Side-chain preferences of a minibinder against aminodeoxychorismate lyase

The starting design was a 64-residue minibinder that laid its N-terminal loop across a strand and a helix of aminodeoxychorismate lyase, while its first two helices rested against neighbouring target loops. All structures and binding outcomes described here were computed, not measured.

Target sequence: MTQGTQHSADDPRNADIRIWINGALKPRNEAVVSVFDSGFVLGDGVWEGFRVVDGHPAFLDAHLDRLFEGAKAIMLDIGLDRAGLTEAIYATLAANGMDDHAIRGDGVHVRLMVTRGVKRTPYQDPRVTIGPATIVIIPEYKAASTETASRGISLFTVHVRRGYPDVQDPKLNSHSKLNCITACIQAYTAGADEALMLDPHGFVATCNSTHFFIVRKGEVWTSTGEYCLGGITRGNVIAMCREAGIPIFEKSFSLTDVYGADEAFVTGTFAGVVPVHTVDGRRIRDGRGPLVERLQSLYRGLIARDAEARARLRVSASQ

Starting binder sequence: MEYMRLRRTPQTLERLKRAAREVDDPALIAEHIMAVPDDQLQEVLDVMPPEKRERVRAALEAGE

Co-folded model of the target and the binder:
Amino acid sequence: MTQGTQHSADDPRNADIRIWINGALKPRNEAVVSVFDSGFVLGDGVWEGFRVVDGHPAFLDAHLDRLFEGAKAIMLDIGLDRAGLTEAIYATLAANGMDDHAIRGDGVHVRLMVTRGVKRTPYQDPRVTIGPATIVIIPEYKAASTETASRGISLFTVHVRRGYPDVQDPKLNSHSKLNCITACIQAYTAGADEALMLDPHGFVATCNSTHFFIVRKGEVWTSTGEYCLGGITRGNVIAMCREAGIPIFEKSFSLTDVYGADEAFVTGTFAGVVPVHTVDGRRIRDGRGPLVERLQSLYRGLIARDAEARARLRVSASQ
Amino acid sequence: MEYMRLRRTPQTLERLKRAAREVDDPALIAEHIMAVPDDQLQEVLDVMPPEKRERVRAALEAGE
């Protein structure tokens, strides 16, 4: 199980997890949604995925900002405000024993999904939905591979591209993921771990499940983000570079710039910072280079501080 | 079944009231409102005719 940033070892504890669906904590084998749910019928919803660190959701405010912004963009009322969603997340963690510091060595990941809800009939018009939005919270024991974080992954540049924002805006973290899935299929068919995707103009945009960066002569480059999801980890890496005095540029660049890079890496909320050793058969660097290693260390510190700050907020709210 | 009763937004409360008026199945209505706080639950119950309200209350009690 060494392919891609999303792969993890099976954890037998996940057979017994409780899943939150609209206020109910259900056993995994009873956690179902209607076939008339707009998310299943049409991909009509928004979602977030994040790590849990020391019992606290990492970068929760940024994730909720993106979730609510995306819901608004498609005129979807989630049905809970930020405080209510936060309580639902914590209740789900508590029900699974995932808020206990004593189990700190285990990775926990949460998938938060919101659909428009049940449709009266399969039809795209949002006005045929009945009742509330469907909110699902899936917590899992799931840890990113330390071997992958050290060794890195391979990328293949696929022919399917990111689209223009007025076709289907890549900034919308929707359930409609066929663009990314098609890219994933093309990459693994070519024998690579993940896909590198171009924008409509032929410049580097992002990856199918992560965001892409290169290092050239001490400078970090990434795409402008015009054709990308507004990645939480992408934003954290850009901010970390600026705070550390590492030159970083959001700019257009081509595959020639990629093949000539000194280092390359991807970022994701599950994976963190992961080196890229090969792109389109051209070796970039075996394992992590010095800048990637530095960014991994800075990111580890950042996520730990975020969890500590969240813990303090949680204690204050309960007093 | 274990339920966490969380306050719904005003917009969702209005959608629940509309569903309560338009959906004939008391069990489906009960499913939508079972995890709603008591004051918002009563607002939804109040938009239904007495006979339908009683059927929905019975469905809520059956789910306890």

In the binder's loop, Met4 and Leu6 lay against the target helix bearing Glu87, Ala88 and Ala91. Thr9 and Thr12 hydrogen-bonded to target Asp77, while Arg15, Leu16 and His32 met the target loop around Gly131 and Pro132. Each round mutated the best design so far and was compared with it. Below, residues belong to the binder unless assigned to the target.

Round 1 put tryptophan in place of Arg7, which grazed target Gly79 and Leu80, and methionine in place of Ala19, which grazed target Gly131. Predicted affinity decreased sharply. No reliable binding arrangement emerged, and the faint original contacts do not explain why.

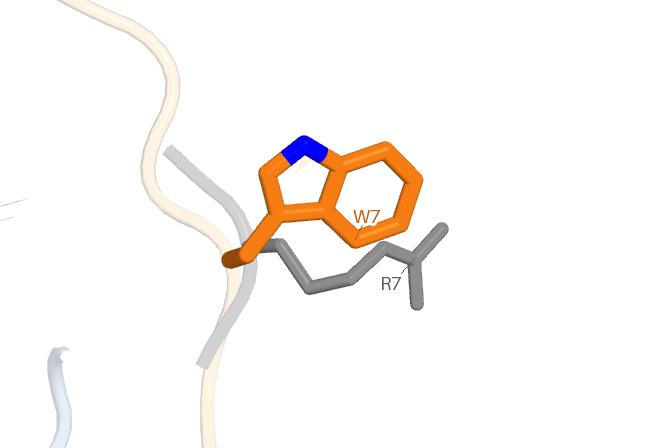
Tryptophan in place of Arg7, with no target residue near enough to draw; close-ups show old side chains in gray, new ones in orange and target residues in blue. These views use one predicted model apiece and draw its polar contacts as dashes; the description keeps to bonds found in a majority of the models.

Round 2 tried alanine in place of Gln11, a first-helix residue lying against target Asp77. Predicted binding was essentially unchanged, and the mutation was not kept. Alanine scarcely reached that aspartate, suggesting that the glutamine contact contributed little.

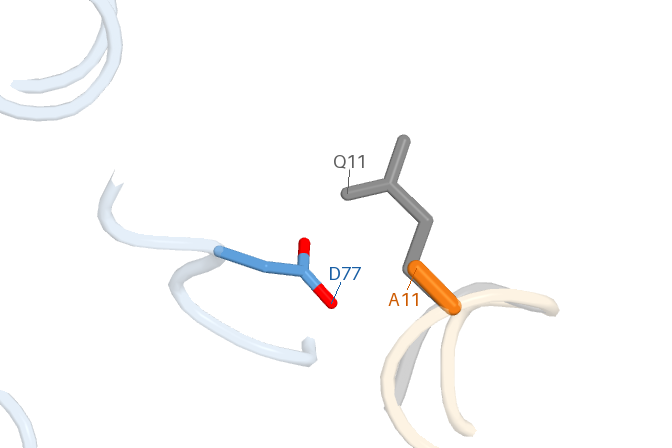
Alanine in place of Gln11, beside target Asp77.

Round 3 combined methionine in place of Leu6, which contacted target Leu80 and Ala88, with leucine in place of Glu22, which formed a salt bridge with target Arg120. Predicted binding was weaker. Methionine exchanged target Ala88 for Gly84 and the salt bridge disappeared; either change could have been responsible.

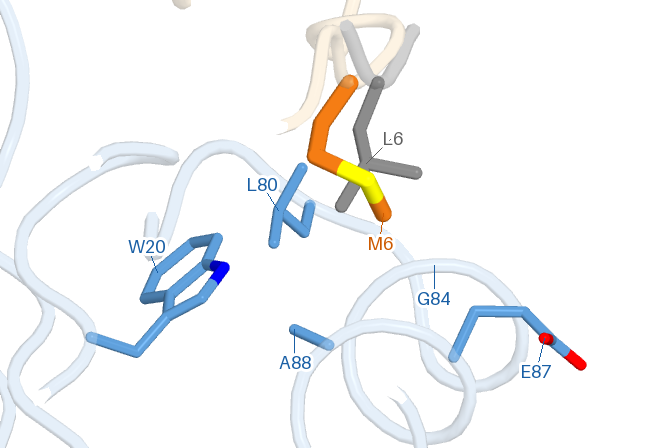
Methionine in place of Leu6, with target Leu80, Gly84 and Ala88.

In round 4, glutamate was tested in place of Arg15, which hydrogen-bonded to the backbone of target Gly131. The mutation was expected to reduce affinity greatly, and the binder's placement became uncertain. A negative charge probably sat poorly near target Asp77 and the loop's backbone carbonyls.

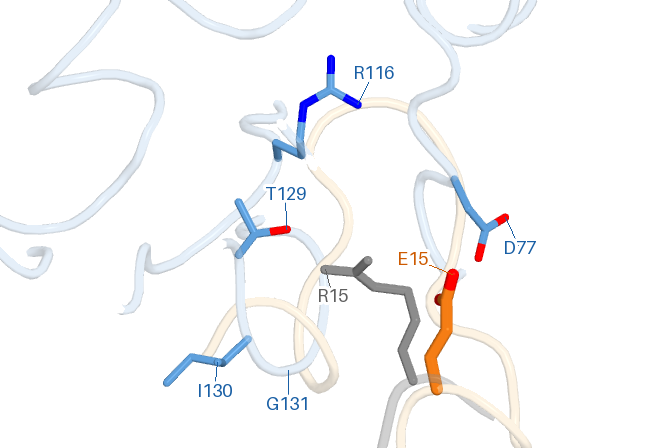
Glutamate in place of Arg15, overlaid on the earlier design's pose near target Asp77 and Gly131.

Round 5 introduced glutamine in place of Thr9, which hydrogen-bonded to target Asp77, shared a backbone hydrogen bond with target Gly79 and touched target Leu80. This was computed to be highly unfavorable, leaving no dependable model of the complex. The longer side chain presumably could not reproduce threonine's close-range hydroxyl bond.

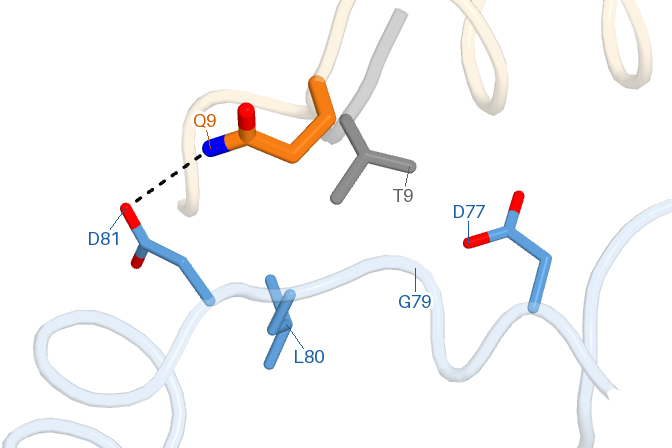
Glutamine in place of Thr9, with target Asp77, Gly79 and Leu80.

Round 6, still on the starting design, put proline in place of Met1, which lay against target Ala24 and Lys26, and serine in place of Ala19, at the edge of target Gly131. Predicted affinity increased, and both mutations were carried forward. Proline made no lasting contact and serine only brushed the target, but Leu16 reached target Gly131 and Val23 reached target Ile130, while Arg15 lost its hydrogen bond. The first helix may have settled differently, though neither mutation can be credited alone.

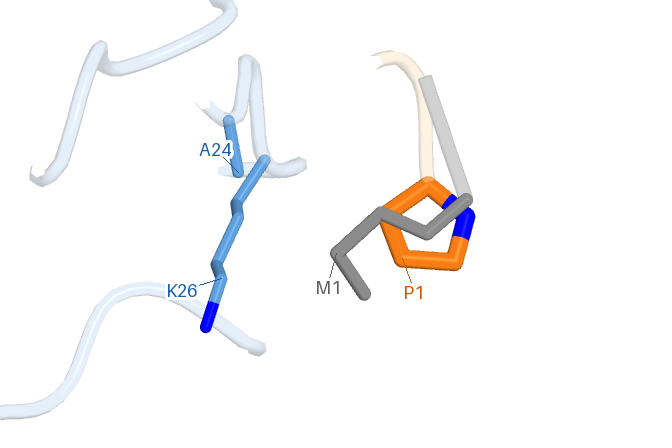
Proline in place of Met1, near target Ala24 and Lys26.

Round 7 placed phenylalanine in place of His32, a second-helix residue resting on target Gly131 and Pro132. Predicted binding was stronger, and the mutation was retained. Phenylalanine kept both contacts and added target Val118 and Ile130, so this nonpolar patch likely suited a larger, more hydrophobic ring.

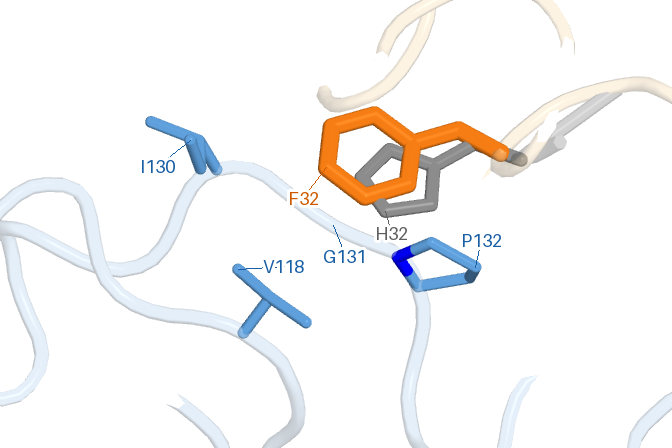
Phenylalanine in place of His32, with target Val118, Ile130, Gly131 and Pro132.

Round 8 tested valine in place of Met4, which touched target Glu87 and Ala91 and shared a backbone hydrogen bond with target Gly23. The change was expected to enhance affinity and joined the best design so far. Valine kept that bond and packed against target Trp20 and Ala91, while Leu6 gained target Trp20 and Glu87, and Glu2 gained target Leu25. A beta-branched residue, which favors an extended backbone, may have seated the loop better along the target strand.

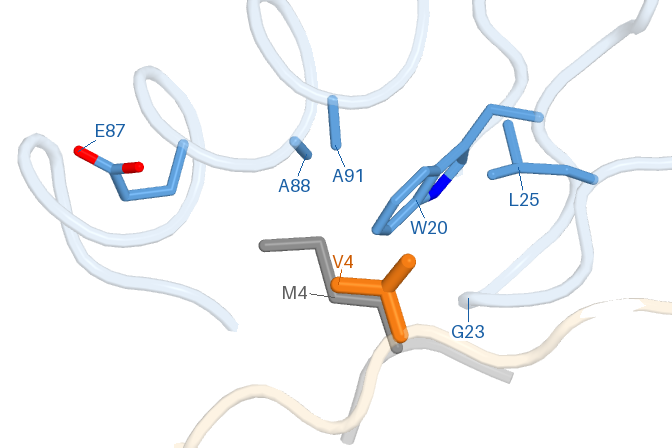
Valine in place of Met4, with target Trp20, Gly23 and Ala91.

Round 9 tried histidine in place of Arg15, which by then lay against target Thr129. Predicted affinity held steady, and arginine stayed. Histidine hydrogen-bonded to the backbone at target Thr129 and Gly131, apparently an even trade.

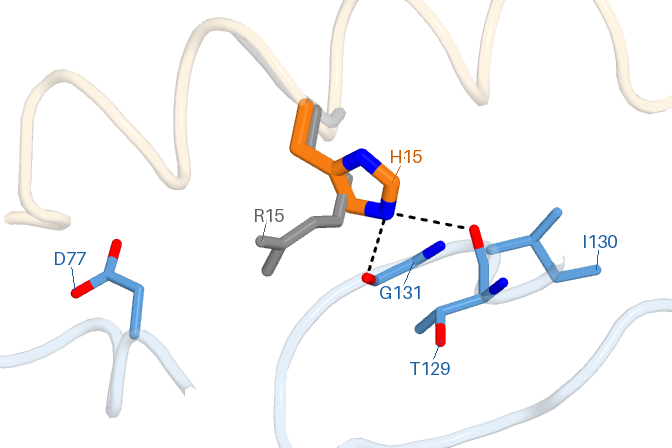
Histidine in place of Arg15, with target Thr129 and Gly131.

Round 10 paired phenylalanine in place of Leu6, then nestled among target Trp20, Leu80, Glu87 and Ala88, with glutamine in place of Arg15, beside target Thr129. Predicted binding was much weaker. Glutamine bonded to that threonine's backbone, while the ring left the target helix for target Asn22 and Gly23, and Arg8 lost target Leu80. The ring may have been too bulky, although it was not tested alone.

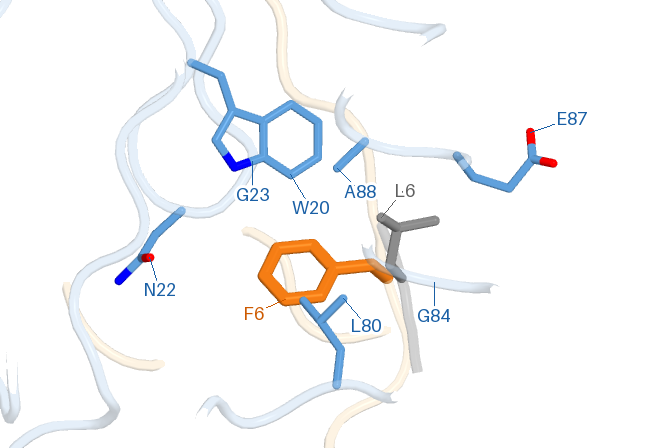
Phenylalanine in place of Leu6, with target Trp20, Asn22, Gly23 and Leu80.

Round 11 put tyrosine in place of Leu6, in the same pocket, and aspartate in place of Thr9, the hydrogen-bond partner of target Asp77. Predicted affinity fell steeply. Tyrosine shifted as phenylalanine had, while aspartate lost both of threonine's hydrogen bonds and brought its negative charge close to target Asp77. Crowding and repulsion could both have contributed.

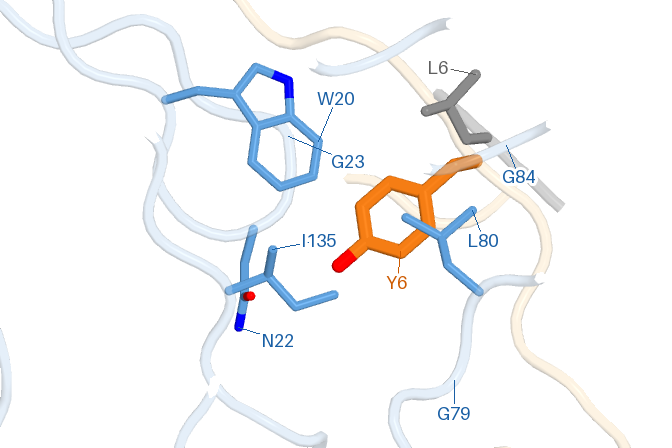
Tyrosine in place of Leu6, with target Trp20, Asn22, Gly23 and Leu80.

In round 12, lysine stood in place of Arg18, a first-helix residue just within reach of target Thr129. The mutation was computed to be neutral and was not adopted. Lysine made no persistent contact, consistent with a peripheral position.

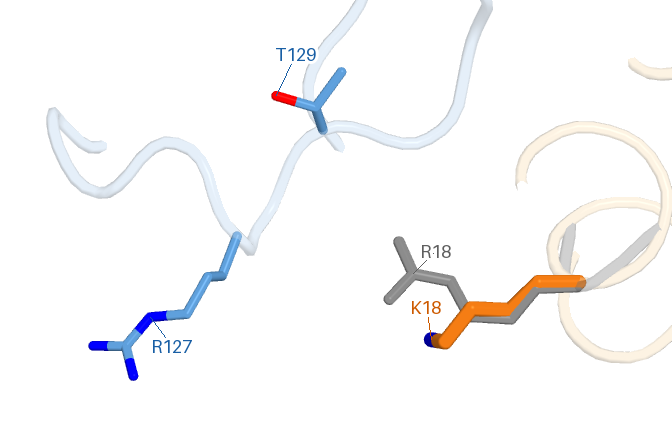
Lysine in place of Arg18, near target Arg127 and Thr129.

Round 13 combined lysine in place of Thr12, which hydrogen-bonded to target Asp77 and touched target Gly79, with histidine in place of Arg15, next to target Thr129. Predicted affinity decreased. Histidine bonded as before, whereas lysine's side chain bonded to the backbone of target Asp77 and formed no salt bridge. Since histidine alone had been neutral, losing threonine's short hydroxyl was the likelier cause.

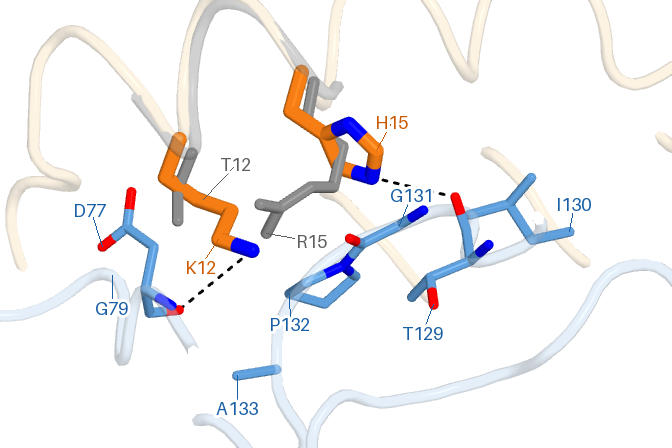
Lysine in place of Thr12 and histidine in place of Arg15, with target Asp77, Thr129 and Gly131.

Round 14 introduced leucine in place of both Arg8, which lay on target Leu80, and Thr9, bonded to target Asp77 and Gly79. The pair was computed to be unfavorable. Leu8 only skimmed the target, and Leu9 kept the backbone bond but could not bond to target Asp77. A new salt bridge from Arg15 to that aspartate evidently did not make up for these losses.

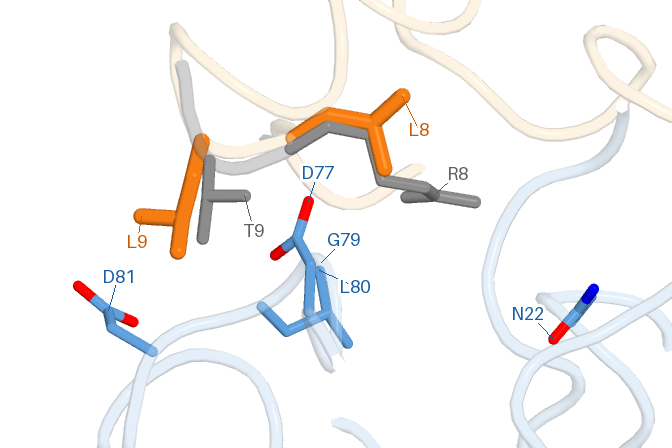
Leucine in place of Arg8 and Thr9, with target Asp77, Gly79 and Leu80.

Round 15 put isoleucine in place of Val4, which contacted target Trp20, Gly23 and Ala91, and leucine in place of Val36, which had no regular target contact. Predicted binding was about the same, and neither was kept. Isoleucine preserved valine's contacts and added target Leu25, while Leu36 stayed clear. Position 4 seemed to accept either beta-branched hydrocarbon.

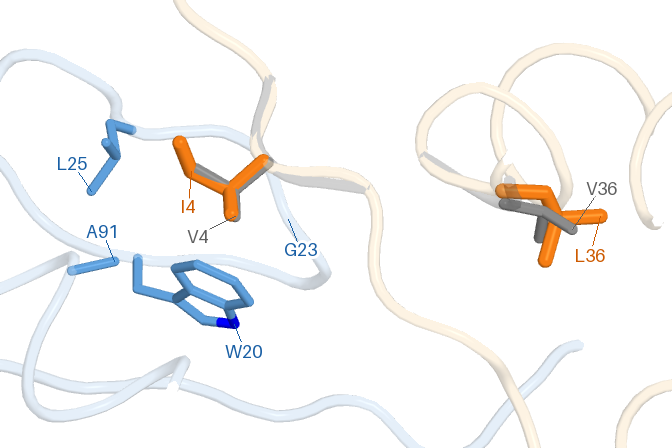
Isoleucine in place of Val4 and leucine in place of Val36, with target Trp20, Gly23, Leu25 and Ala91.

Round 16 tested threonine in place of Phe32, which covered target Val118, Ile130, Gly131 and Pro132. This was expected to reduce affinity substantially. Only the proline contact remained, suggesting that a small polar side chain left the hydrophobic patch uncovered.

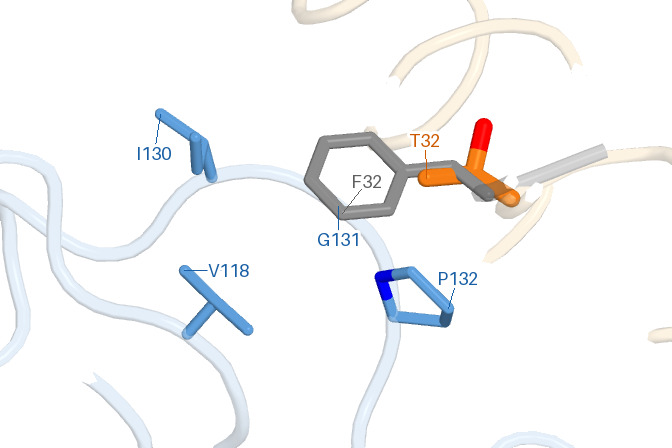
Threonine in place of Phe32, with target Val118, Ile130, Gly131 and Pro132.

Round 17 tried tyrosine in place of Arg15, still against target Thr129. Predicted binding weakened. Tyrosine lay along target Thr129, Ile130 and Gly131 and hydrogen-bonded to the backbone of the first two, so the contacts do not account for the decline.

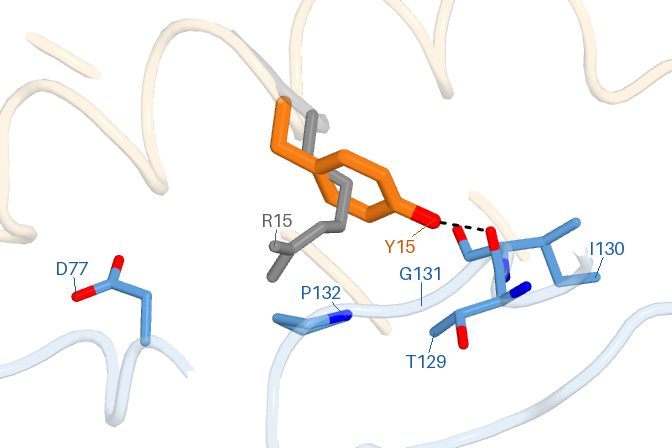
Tyrosine in place of Arg15, with target Thr129, Ile130 and Gly131.

The best design overall was that of round 8, carrying Pro1, Val4, Ser19 and Phe32. Its predicted binding was far stronger than the starting design's, and its interface was modelled with confidence, with Ser19 now hydrogen-bonded to the backbone of target Ile130.

Final binder sequence: PEYVRLRRTPQTLERLKRSAREVDDPALIAEFIMAVPDDQLQEVLDVMPPEKRERVRAALEAGE

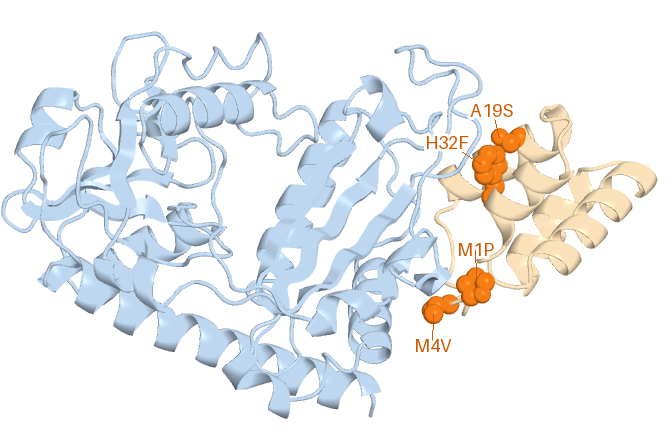
The final complex, with the target in pale blue, the binder in pale orange and side chains that differ from the start as orange spheres.

Taken together, the predictions favored a binder anchored in three places. The first was an extended loop, bonded through its backbone to target Gly23 and Leu25, with valine or isoleucine at position 4 and leucine at position 6 packing around target Trp20. The second was a pair of threonines, at positions 9 and 12, offering short hydroxyls to target Asp77. The third was a large hydrophobic ring at position 32, covering target Val118, Ile130, Gly131 and Pro132. Position 15 accepted arginine or histidine, and positions 11 and 18 tolerated the changes tried. The predictions argued against glutamate or tyrosine at 15, glutamine at 9 and a small polar residue at 32. Less certainly, because they were tested only in pairs, they also disfavored aromatic rings or methionine at 6, aspartate or leucine at 9 and lysine at 12.